Designing a minibinder against a PadR family regulator

A tyrosine on a helix of the PadR family transcriptional regulator from Lentihominibacter sat at the center of this binding site, where two helices of a 75-residue minibinder met it. All structures and binding effects described here were computed, not measured.

Target sequence: MAFKIESSLLDACALAILTRGDTYGYEITQSMKQAIVVSESTLYPVLRRLQKENFCKTYDEPYQGRNRRYYSITEEGRAKLEEYKLQWIDYKTAIETFLGDADNPVQAASDADDSASGTDNENQKKLGGNDDE

Starting binder: SSEEEEEELKEEARDLKEIALDFFQDKLFEEGKTDLSEKELLKLFMKYVKKLFKDMPEVMKEILEMLEEEEEELQ

Structure prediction before any mutation:
């Protein structure tokens, strides 16, 4: 239990699963547990939050004498996922400053030299320091 | 306010109960436990809720109260 996954990352993971197709809560939960250490009690609030924020919607389908609830990502959810992906890149890059291997010092330095404020050359991936920690 | 916080808790508990029950029923199906009466399912689910929501004691309490009322209605 060294690292606990922050709740917004769990939201992002659930949205990513839903971009692959509508599915039901048990399947979402099993898919997430295959990749990360997480409990059902942590994931149920995720599903509730996504629905309340209109990042997903639900509908019922008959299944073996009962209704099974399916989740479907909305356009708002897709937009939110893209925001999460950008935020994840920034978060990952920050953590990599301390935990990453020192095998990309040139890329770190070039990221710190952002010349794209007026152009769009994509040459803005500078690290938070020199070419290593 | 306290009244707004209590209503939000009950809404949260209702939503989480519904989500957890859907999950629990799928879990029972995958385990081959498909011939339970509604009363048996409710009793098993109450045990599941006590275990699953022990870190959310106010939510757990609200869910169990809803389930106890449902149990009485099945009599």
């Amino acid at each position: 239990m060294a690292f606990k996954i922050e709740s917004s990352l769990l939201d992002a993971c659930a949205l990513a699963i839903l971009t692959r197709g509508d599915t039901y809560g048990y399947e979402i939960t099993q898919s997430m547990k295959q990749a990360i250490v997480v409990s059902e009690s942590t994931l149920y609030p995720v599903l509730r939050r996504l629905q309340k924020e209109n990042f997903c919607k639900t509908y019922d389908e008959p299944y073996q004498g009962r209704n099974r609830r399916y989740y479907s990502i909305t356009e708002e959810g897709r937009a939110k996922l893209e925001e999460y992906k950008l935020q994840w890149i920034d978060y990952k890059t920050a953590i990599e400053t301390f935990l990453g291997d020192a095998d990309n010092p040139v890329q770190a330095a070039s990221d710190a030299d952002d010349s794209a404020s007026g152009t769009d050359n994509e040459n803005q991936k500078k690290l938070g320091g020199n070419d290593d920690e | 306010s306290s009244e707004e916080e209590e209503e939000e808790l009950k809404e949260e508990a209702r939503d989480l109960k519904e989500i957890a029950l859907d999950f629990f029923q799928d879990k029972l199906f995958e385990e081959g436990k498909t011939d339970l009466s509604e009363k048996e399912l409710l009793k098993l689910f109450m045990k599941y809720v006590k275990k699953l929501f022990k870190d959310m004691p106010e939510v757990m309490k609200e869910i169990l109260e809803m389930l106890e009322e449902e149990e009485e209605e099945l009599q």

That tyrosine was the target's Y44. The site also offered greasy surface at Y26 and L47, an acid at E40, and positive charge at R48, K52, R66, R68 and R69. The binder's first helix made most of the contacts, while its second contributed positions 48, 52 and 53. Each trial applied mutations to the best binder so far, called the reference.

Trial 1 combined A20K and K27L in the first helix. The alanine had rested against target Y44, and the lysine had grazed target Y26. Computed binding went down sharply. No reliable pose emerged, though a long lysine may have been hard to fit where only a methyl group had been.

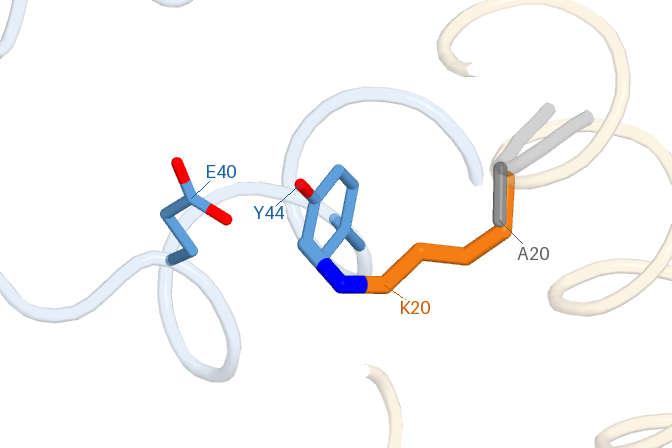
A20K beside target E40 and Y44, with the old side chain in gray, the new one in orange and target residues in blue. Only one of the repeated predictions is pictured each time, with dashes for its possible hydrogen bonds; a bond that most other predictions lack is treated as absent in the text.

Trial 2 paired A20R, again beside target Y44, with F29R, replacing a ring that lay against target Y63 and Q64. The variant badly underperformed in silico. Arginine 20 hydrogen-bonded to target S41 and the E40 backbone, and arginine 29 to Q64 and the Y63 backbone. But the latter also approached target R66 and R68, and binder D26 lost its salt bridge to R66, so repulsion plausibly outweighed the new bonds.

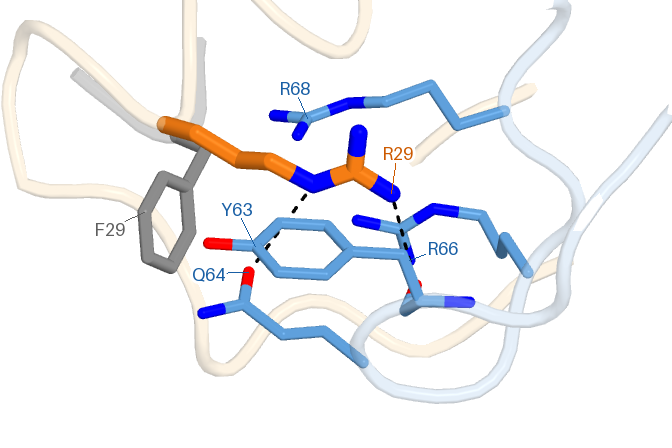
F29R with target Y63, Q64, R66 and R68.

Trial 3 made I19E, D26E, Y48M and L52N. On the target, the isoleucine had touched Y44, L47 and R48, the aspartate had bridged to R66 and R68, and the tyrosine and leucine had met Y44. Computed binding went down. Glutamate 26 kept the bridges, glutamate 19 hydrogen-bonded to target Y71, and the asparagine bonded to target E40 and S41. These polar contacts probably did not repay the thinner cover over Y44.

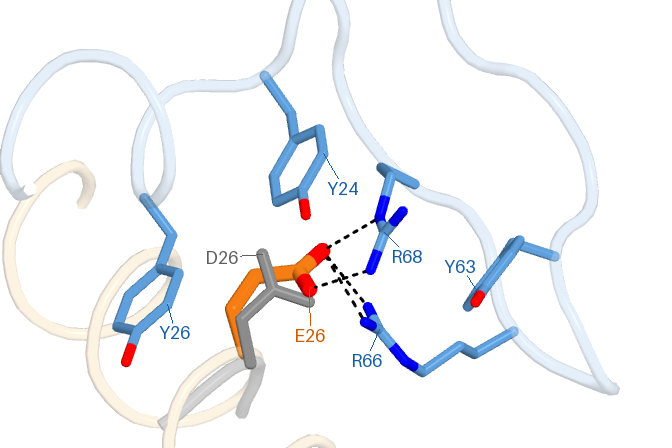
D26E among target Y24, Y26, R66 and R68.

Trial 4 brought I19M, D22S, E30M and Y48R. The original residues had, respectively, nestled by target L47, brushed R69, leaned on Y26 and hydrogen-bonded to Y44. This design underperformed the reference in silico by a wide margin. The methionines kept their predecessors' partners, while the arginine traded the Y44 bond for a salt bridge to target E40. That trade, or methionine's greater flexibility, may have been costly.

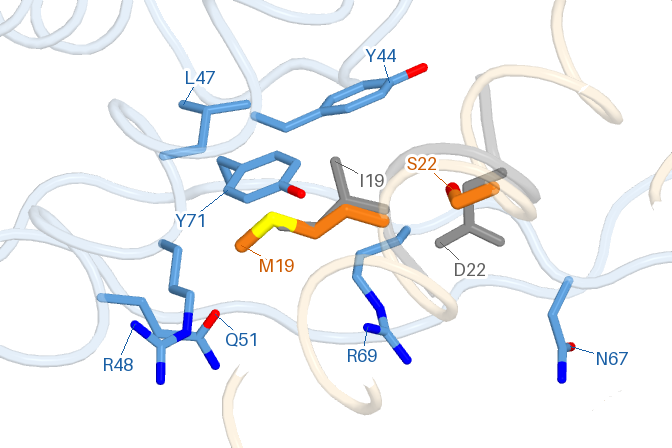
I19M and D22S near target Y44, L47, R48 and R69.

Trial 5 joined D26E with L52G. The aspartate had sat against target Y24 and Y26 while bridging to R66 and R68, and the leucine had covered target E40, S41 and Y44. Computed binding went up greatly, and this became the reference. Glutamate kept the same partners, and glycine made a backbone hydrogen bond to target S41. Binder K27 gained a salt bridge to target E40, binder F29 reached target R66, and binder E30 hydrogen-bonded to target Y26. A longer acid and less bulk at 52 perhaps let the helices settle better, though neither mutation was tested alone.

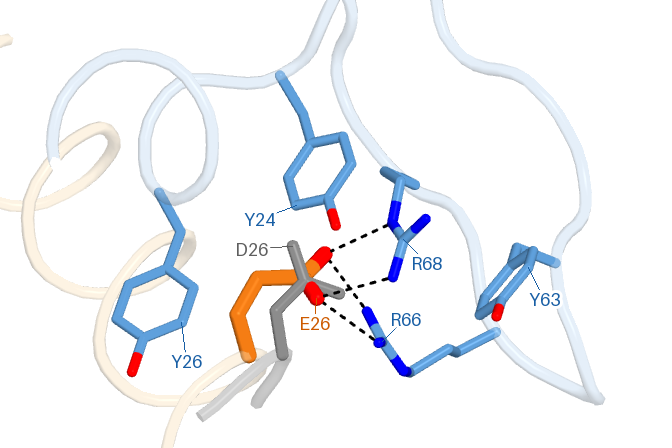
D26E with target Y24, Y26, Y63, R66 and R68.

Trial 6 tried E26R and Y48R, changing the acid facing target R66 and R68 and a tyrosine now hydrogen-bonded to target E40 and Y44. Computed binding fell steeply, and the binder could not be placed with confidence. A positive charge aimed at arginines was a likely contributor.

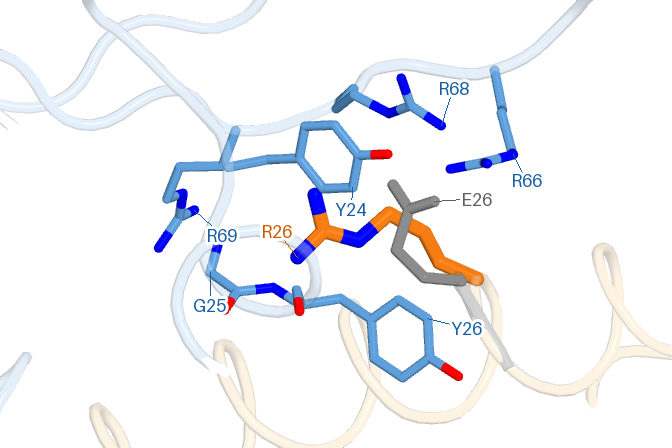
E26R laid onto the reference pose, near target Y24, Y26, R66 and R68.

Trial 7 introduced D15L, L16Y, A20K and F53E. The aspartate had formed a salt bridge with target R48, and the other residues had all pressed on target Y44. In silico, the variant underperformed heavily. Leucine still touched R48 but could not pair with its charge, and glutamate 53 found no lasting partner. Salt bridges to target K52 and R66 also vanished, losses that a new one from binder E12 to R48 apparently could not offset.

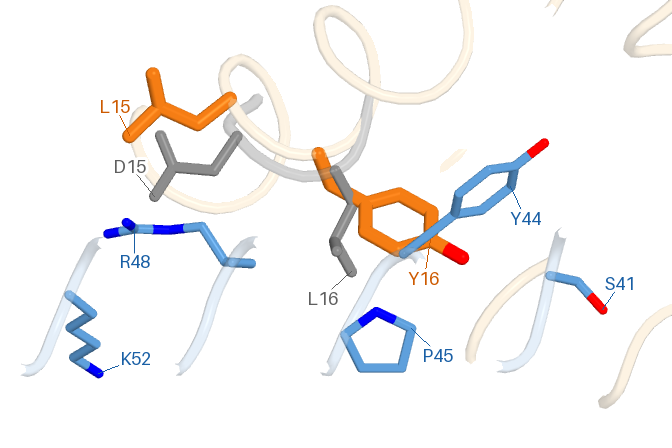
L16Y and D15L beside target Y44, P45 and R48.

In trial 8, L16E and I19Y replaced aliphatic side chains that together covered target Y44, P45, L47 and R48. Computed binding dropped a long way. The glutamate bridged to target R48 and the tyrosine hydrogen-bonded to target Q51, but neither packed against Y44, and binder E11 lost its bridge to target K52. Nonpolar cover for the ring seemed worth more than added polar contacts.

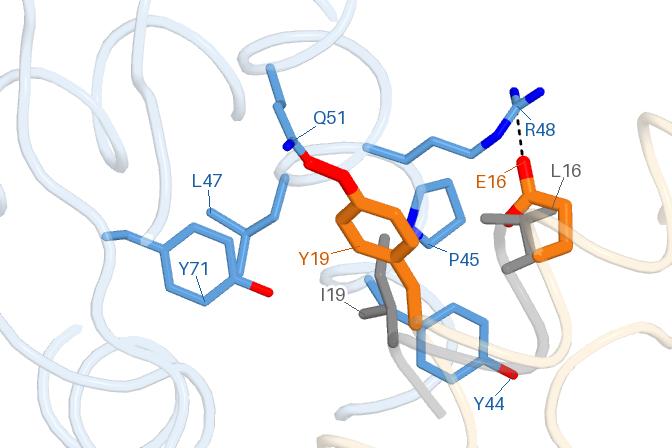
I19Y and L16E with target Y44, L47, R48 and Q51.

Trial 9 tested E11M and Y48M. The glutamate had paired with target K52, and the tyrosine had bonded to target E40 and Y44. The result greatly underperformed in silico and gave no trustworthy pose. Methionine offers neither a charge nor a hydroxyl, which may explain the loss.

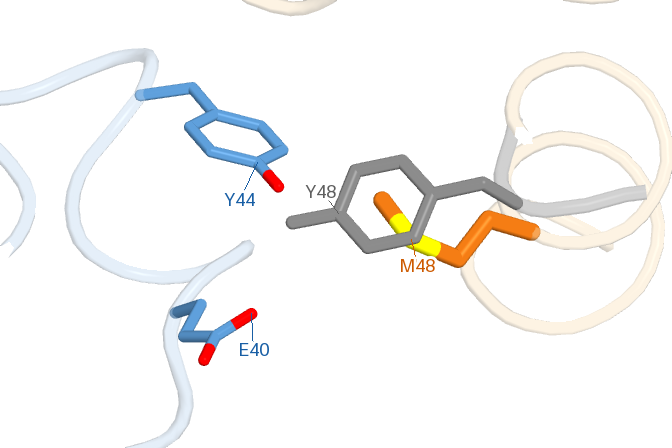
Y48M laid onto the reference pose, beside target E40 and Y44.

Trial 10 made A20S, F29E, K39L and G52Q. The alanine had touched target Y44, the phenylalanine target Y63, Q64 and R66, and the glycine target S41, while the second-helix lysine had no steady partner. The variant outperformed the reference in silico and replaced it, carrying all four mutations forward. Glutamate 29 added a salt bridge to target R66. Glutamine kept the backbone bond to S41 while packing and hydrogen-bonding against Y44, serine stayed on Y44, and leucine remained out of contact. Better charge matching and fuller cover of Y44 were plausible causes, but could not be separated.

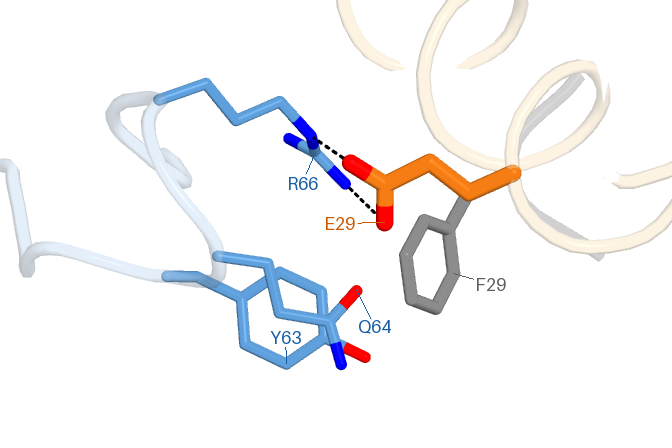
F29E with target Y63, Q64 and R66.

Trial 11 combined E18Y, I19L, F23S and E26W. The acids had bridged to target R69, R66 and R68, the isoleucine had met target Y44, and the phenylalanine had nested among target G25, Y26, T29, E40, Y44 and L47. Computed binding went down markedly. Serine retained only Y26 and Y44, and leucine slipped off Y44. The new aromatics touched the arginines without balancing their charge, so both packing and electrostatics probably suffered.

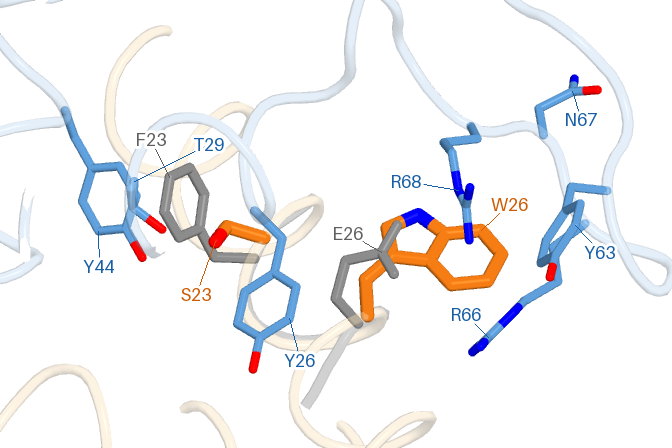
F23S and E26W among target Y26, Y44, R66 and R68.

Trial 12 applied E18D, S20K, F23R and Y48H. The glutamate had paired with target R69, and the others had all contacted target Y44. The design underperformed severely in silico and adopted a different pose. Lysine and arginine bridged to target E40, but the arginine lay near target K33, aspartate hardly reached R69, and histidine held nothing steadily. The phenylalanine's niche appeared ill suited to a charge.

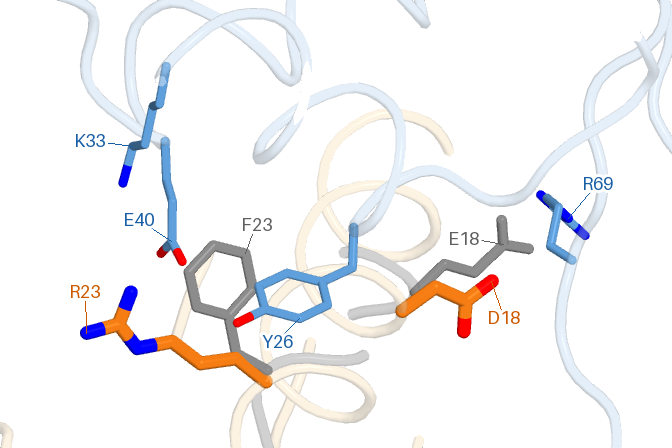
F23R and E18D near target Y26, K33, E40 and R69, with the old binder laid onto the new pose.

Trial 13 used E18P and E26K, at acids that had engaged target R69, R66 and R68. There was a large fall in computed binding, with no dependable pose to inspect. Proline tends to disrupt helices and lysine would be expected to repel the arginines, so either could have been responsible.

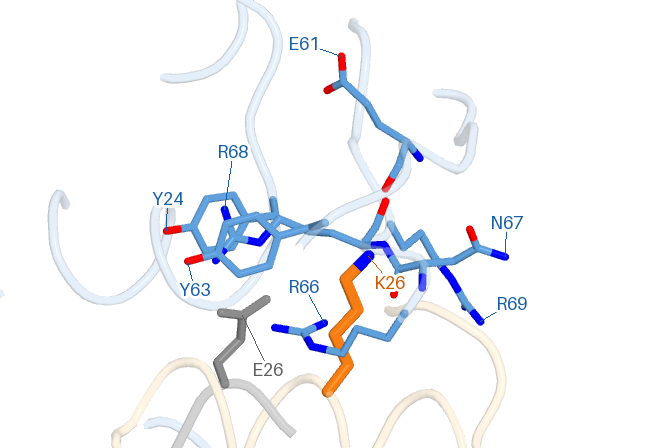
E26K laid onto the reference pose, near target R66, R68 and R69.

Trial 14 paired E11W with Q52I. The glutamate had bridged to target K52, and the glutamine had bonded to target S41 and Y44. Computed binding went far down. The pose was too uncertain to show why, although neither hydrophobic replacement could be expected to reproduce the old side chain's polar contact.

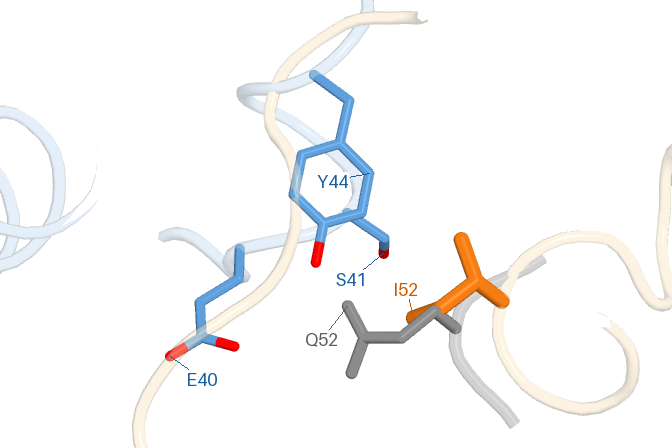
Q52I laid onto the reference pose, beside target E40, S41 and Y44.

In trial 15, I19F and F23W enlarged the residues that shared target Y44 and L47. The variant strongly underperformed in silico. Tryptophan hydrogen-bonded to target T29 but left Y44 and L47, and the binder shifted, losing packing at target R48 and its bridge to K52. The bigger rings probably did not fit the original arrangement.

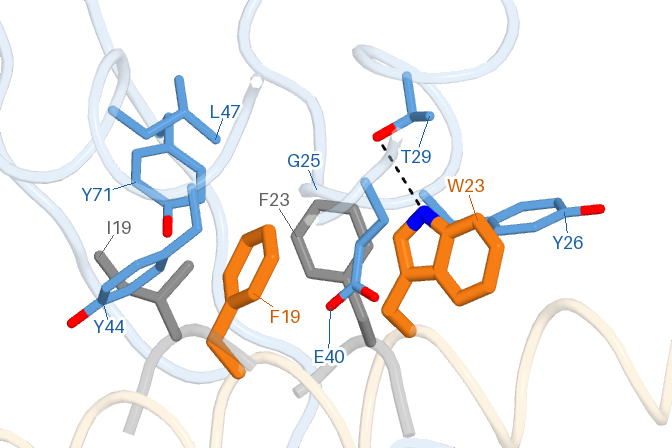
F23W and I19F among target Y26, T29, E40, Y44 and L47.

Trial 16 brought E12L, E18F, I19T and E26K. Positions 12 and 19 had lain against target R48, while 18 and 26 had paired with target R69, R66 and R68. Computed binding declined steeply, and no convincing pose was found. Stripping so much negative charge from a helix facing arginines was a likely cause.

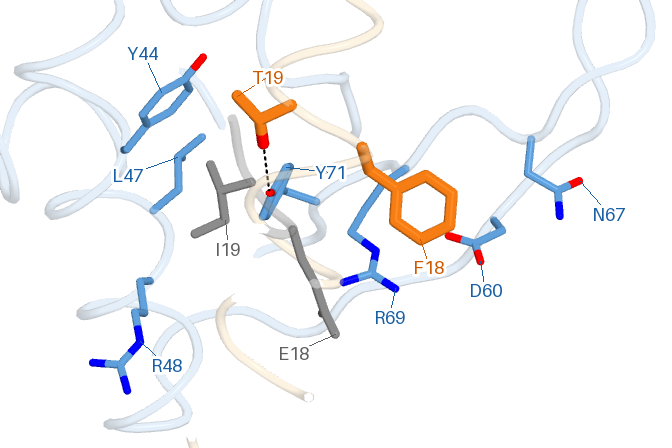
I19T and E18F with target Y44, L47, R48 and R69.

Trial 17 tried I19V and F23K, again at the side chains covering target Y44 and L47. This pair underperformed in silico by a large margin. In a shifted pose, valine touched target Y26 and Y44, lysine touched only Y26, and neither reached L47. The original hydrophobic shapes may have held the helix in register.

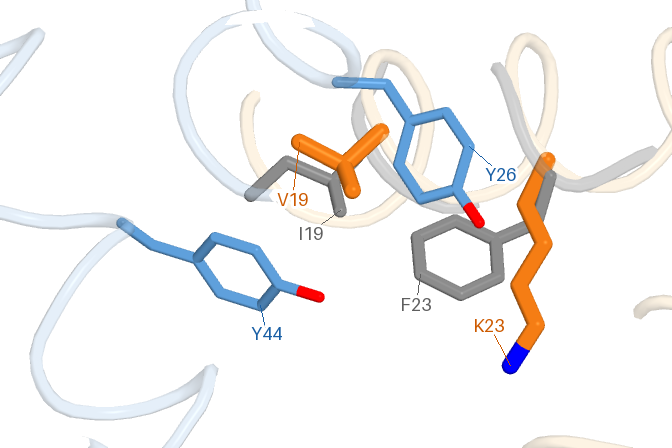
F23K and I19V beside target Y26 and Y44, with the old binder laid onto the new pose.

Trial 18 made D22I, F23Q, Q25T and E26L. The aspartate had bridged to target R69, the phenylalanine had spanned target Y26 and Y44, and the glutamine and glutamate had met target R66. Computed binding sank substantially. The binder sat differently, with isoleucine and threonine on Y44, the new glutamine unengaged and leucine just skimming target R48. Losing the ring and the acids together presumably left little to anchor the earlier pose.

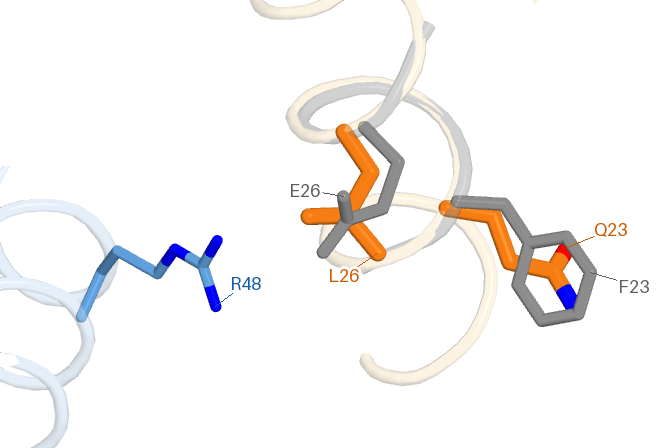
F23Q and E26L with target R48, the old binder laid onto the new pose.

Trial 19 combined Q25K, E26A, Q52K and F53L. The first two positions had contacted target R66, and the other two target Y44. In silico, the design underperformed considerably. Lysine 52 bridged to target E40 but left Y44, which leucine still touched. Alanine stayed against target Y24 and Y26 without any salt bridge, and binder E29 lost R66 too, suggesting that packing alone was not enough there.

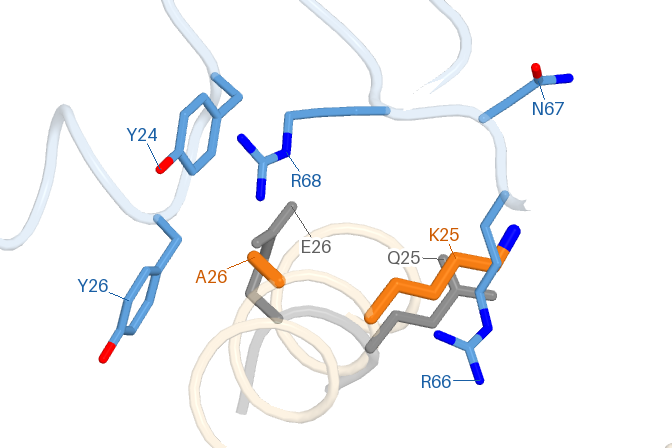
E26A and Q25K near target Y24, Y26, R66 and R68.

The best design overall came from trial 10. It carried A20S, D26E, F29E, K39L and L52Q relative to the starting binder, which it far outperformed in silico, and its interface was predicted with confidence.

Final binder: SSEEEEEELKEEARDLKEISLDFFQEKLEEEGKTDLSELELLKLFMKYVKKQFKDMPEVMKEILEMLEEEEEELQ

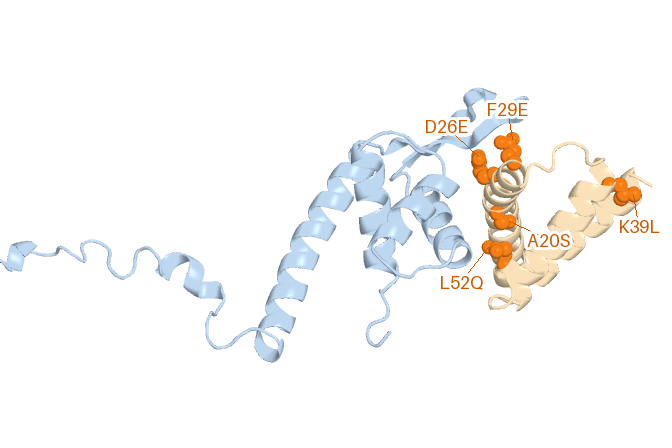
The final complex, with the target in pale blue, the binder in pale orange and side chains that differ from the start as orange spheres.

Because mutations always came in groups, the lessons for single positions remained inferences. The predictions favored a hydrophobic center of binder L16, I19 and F23 over target Y44 and L47, with a small residue at 20. From the second helix, they favored Y48 and Q52 hydrogen-bonding to that target tyrosine and F53 resting against it. Around this center they favored acids on the binder: E11 for target K52, D15 for R48, E18 and D22 for R69, E26 for R66 and R68, and E29 for R66. The changes to avoid, by these predictions, were resizing or adding polarity at 19 and 23, long basic side chains at 20, losing the tyrosine at 48, and removing or reversing the negative charges that faced the target's arginines.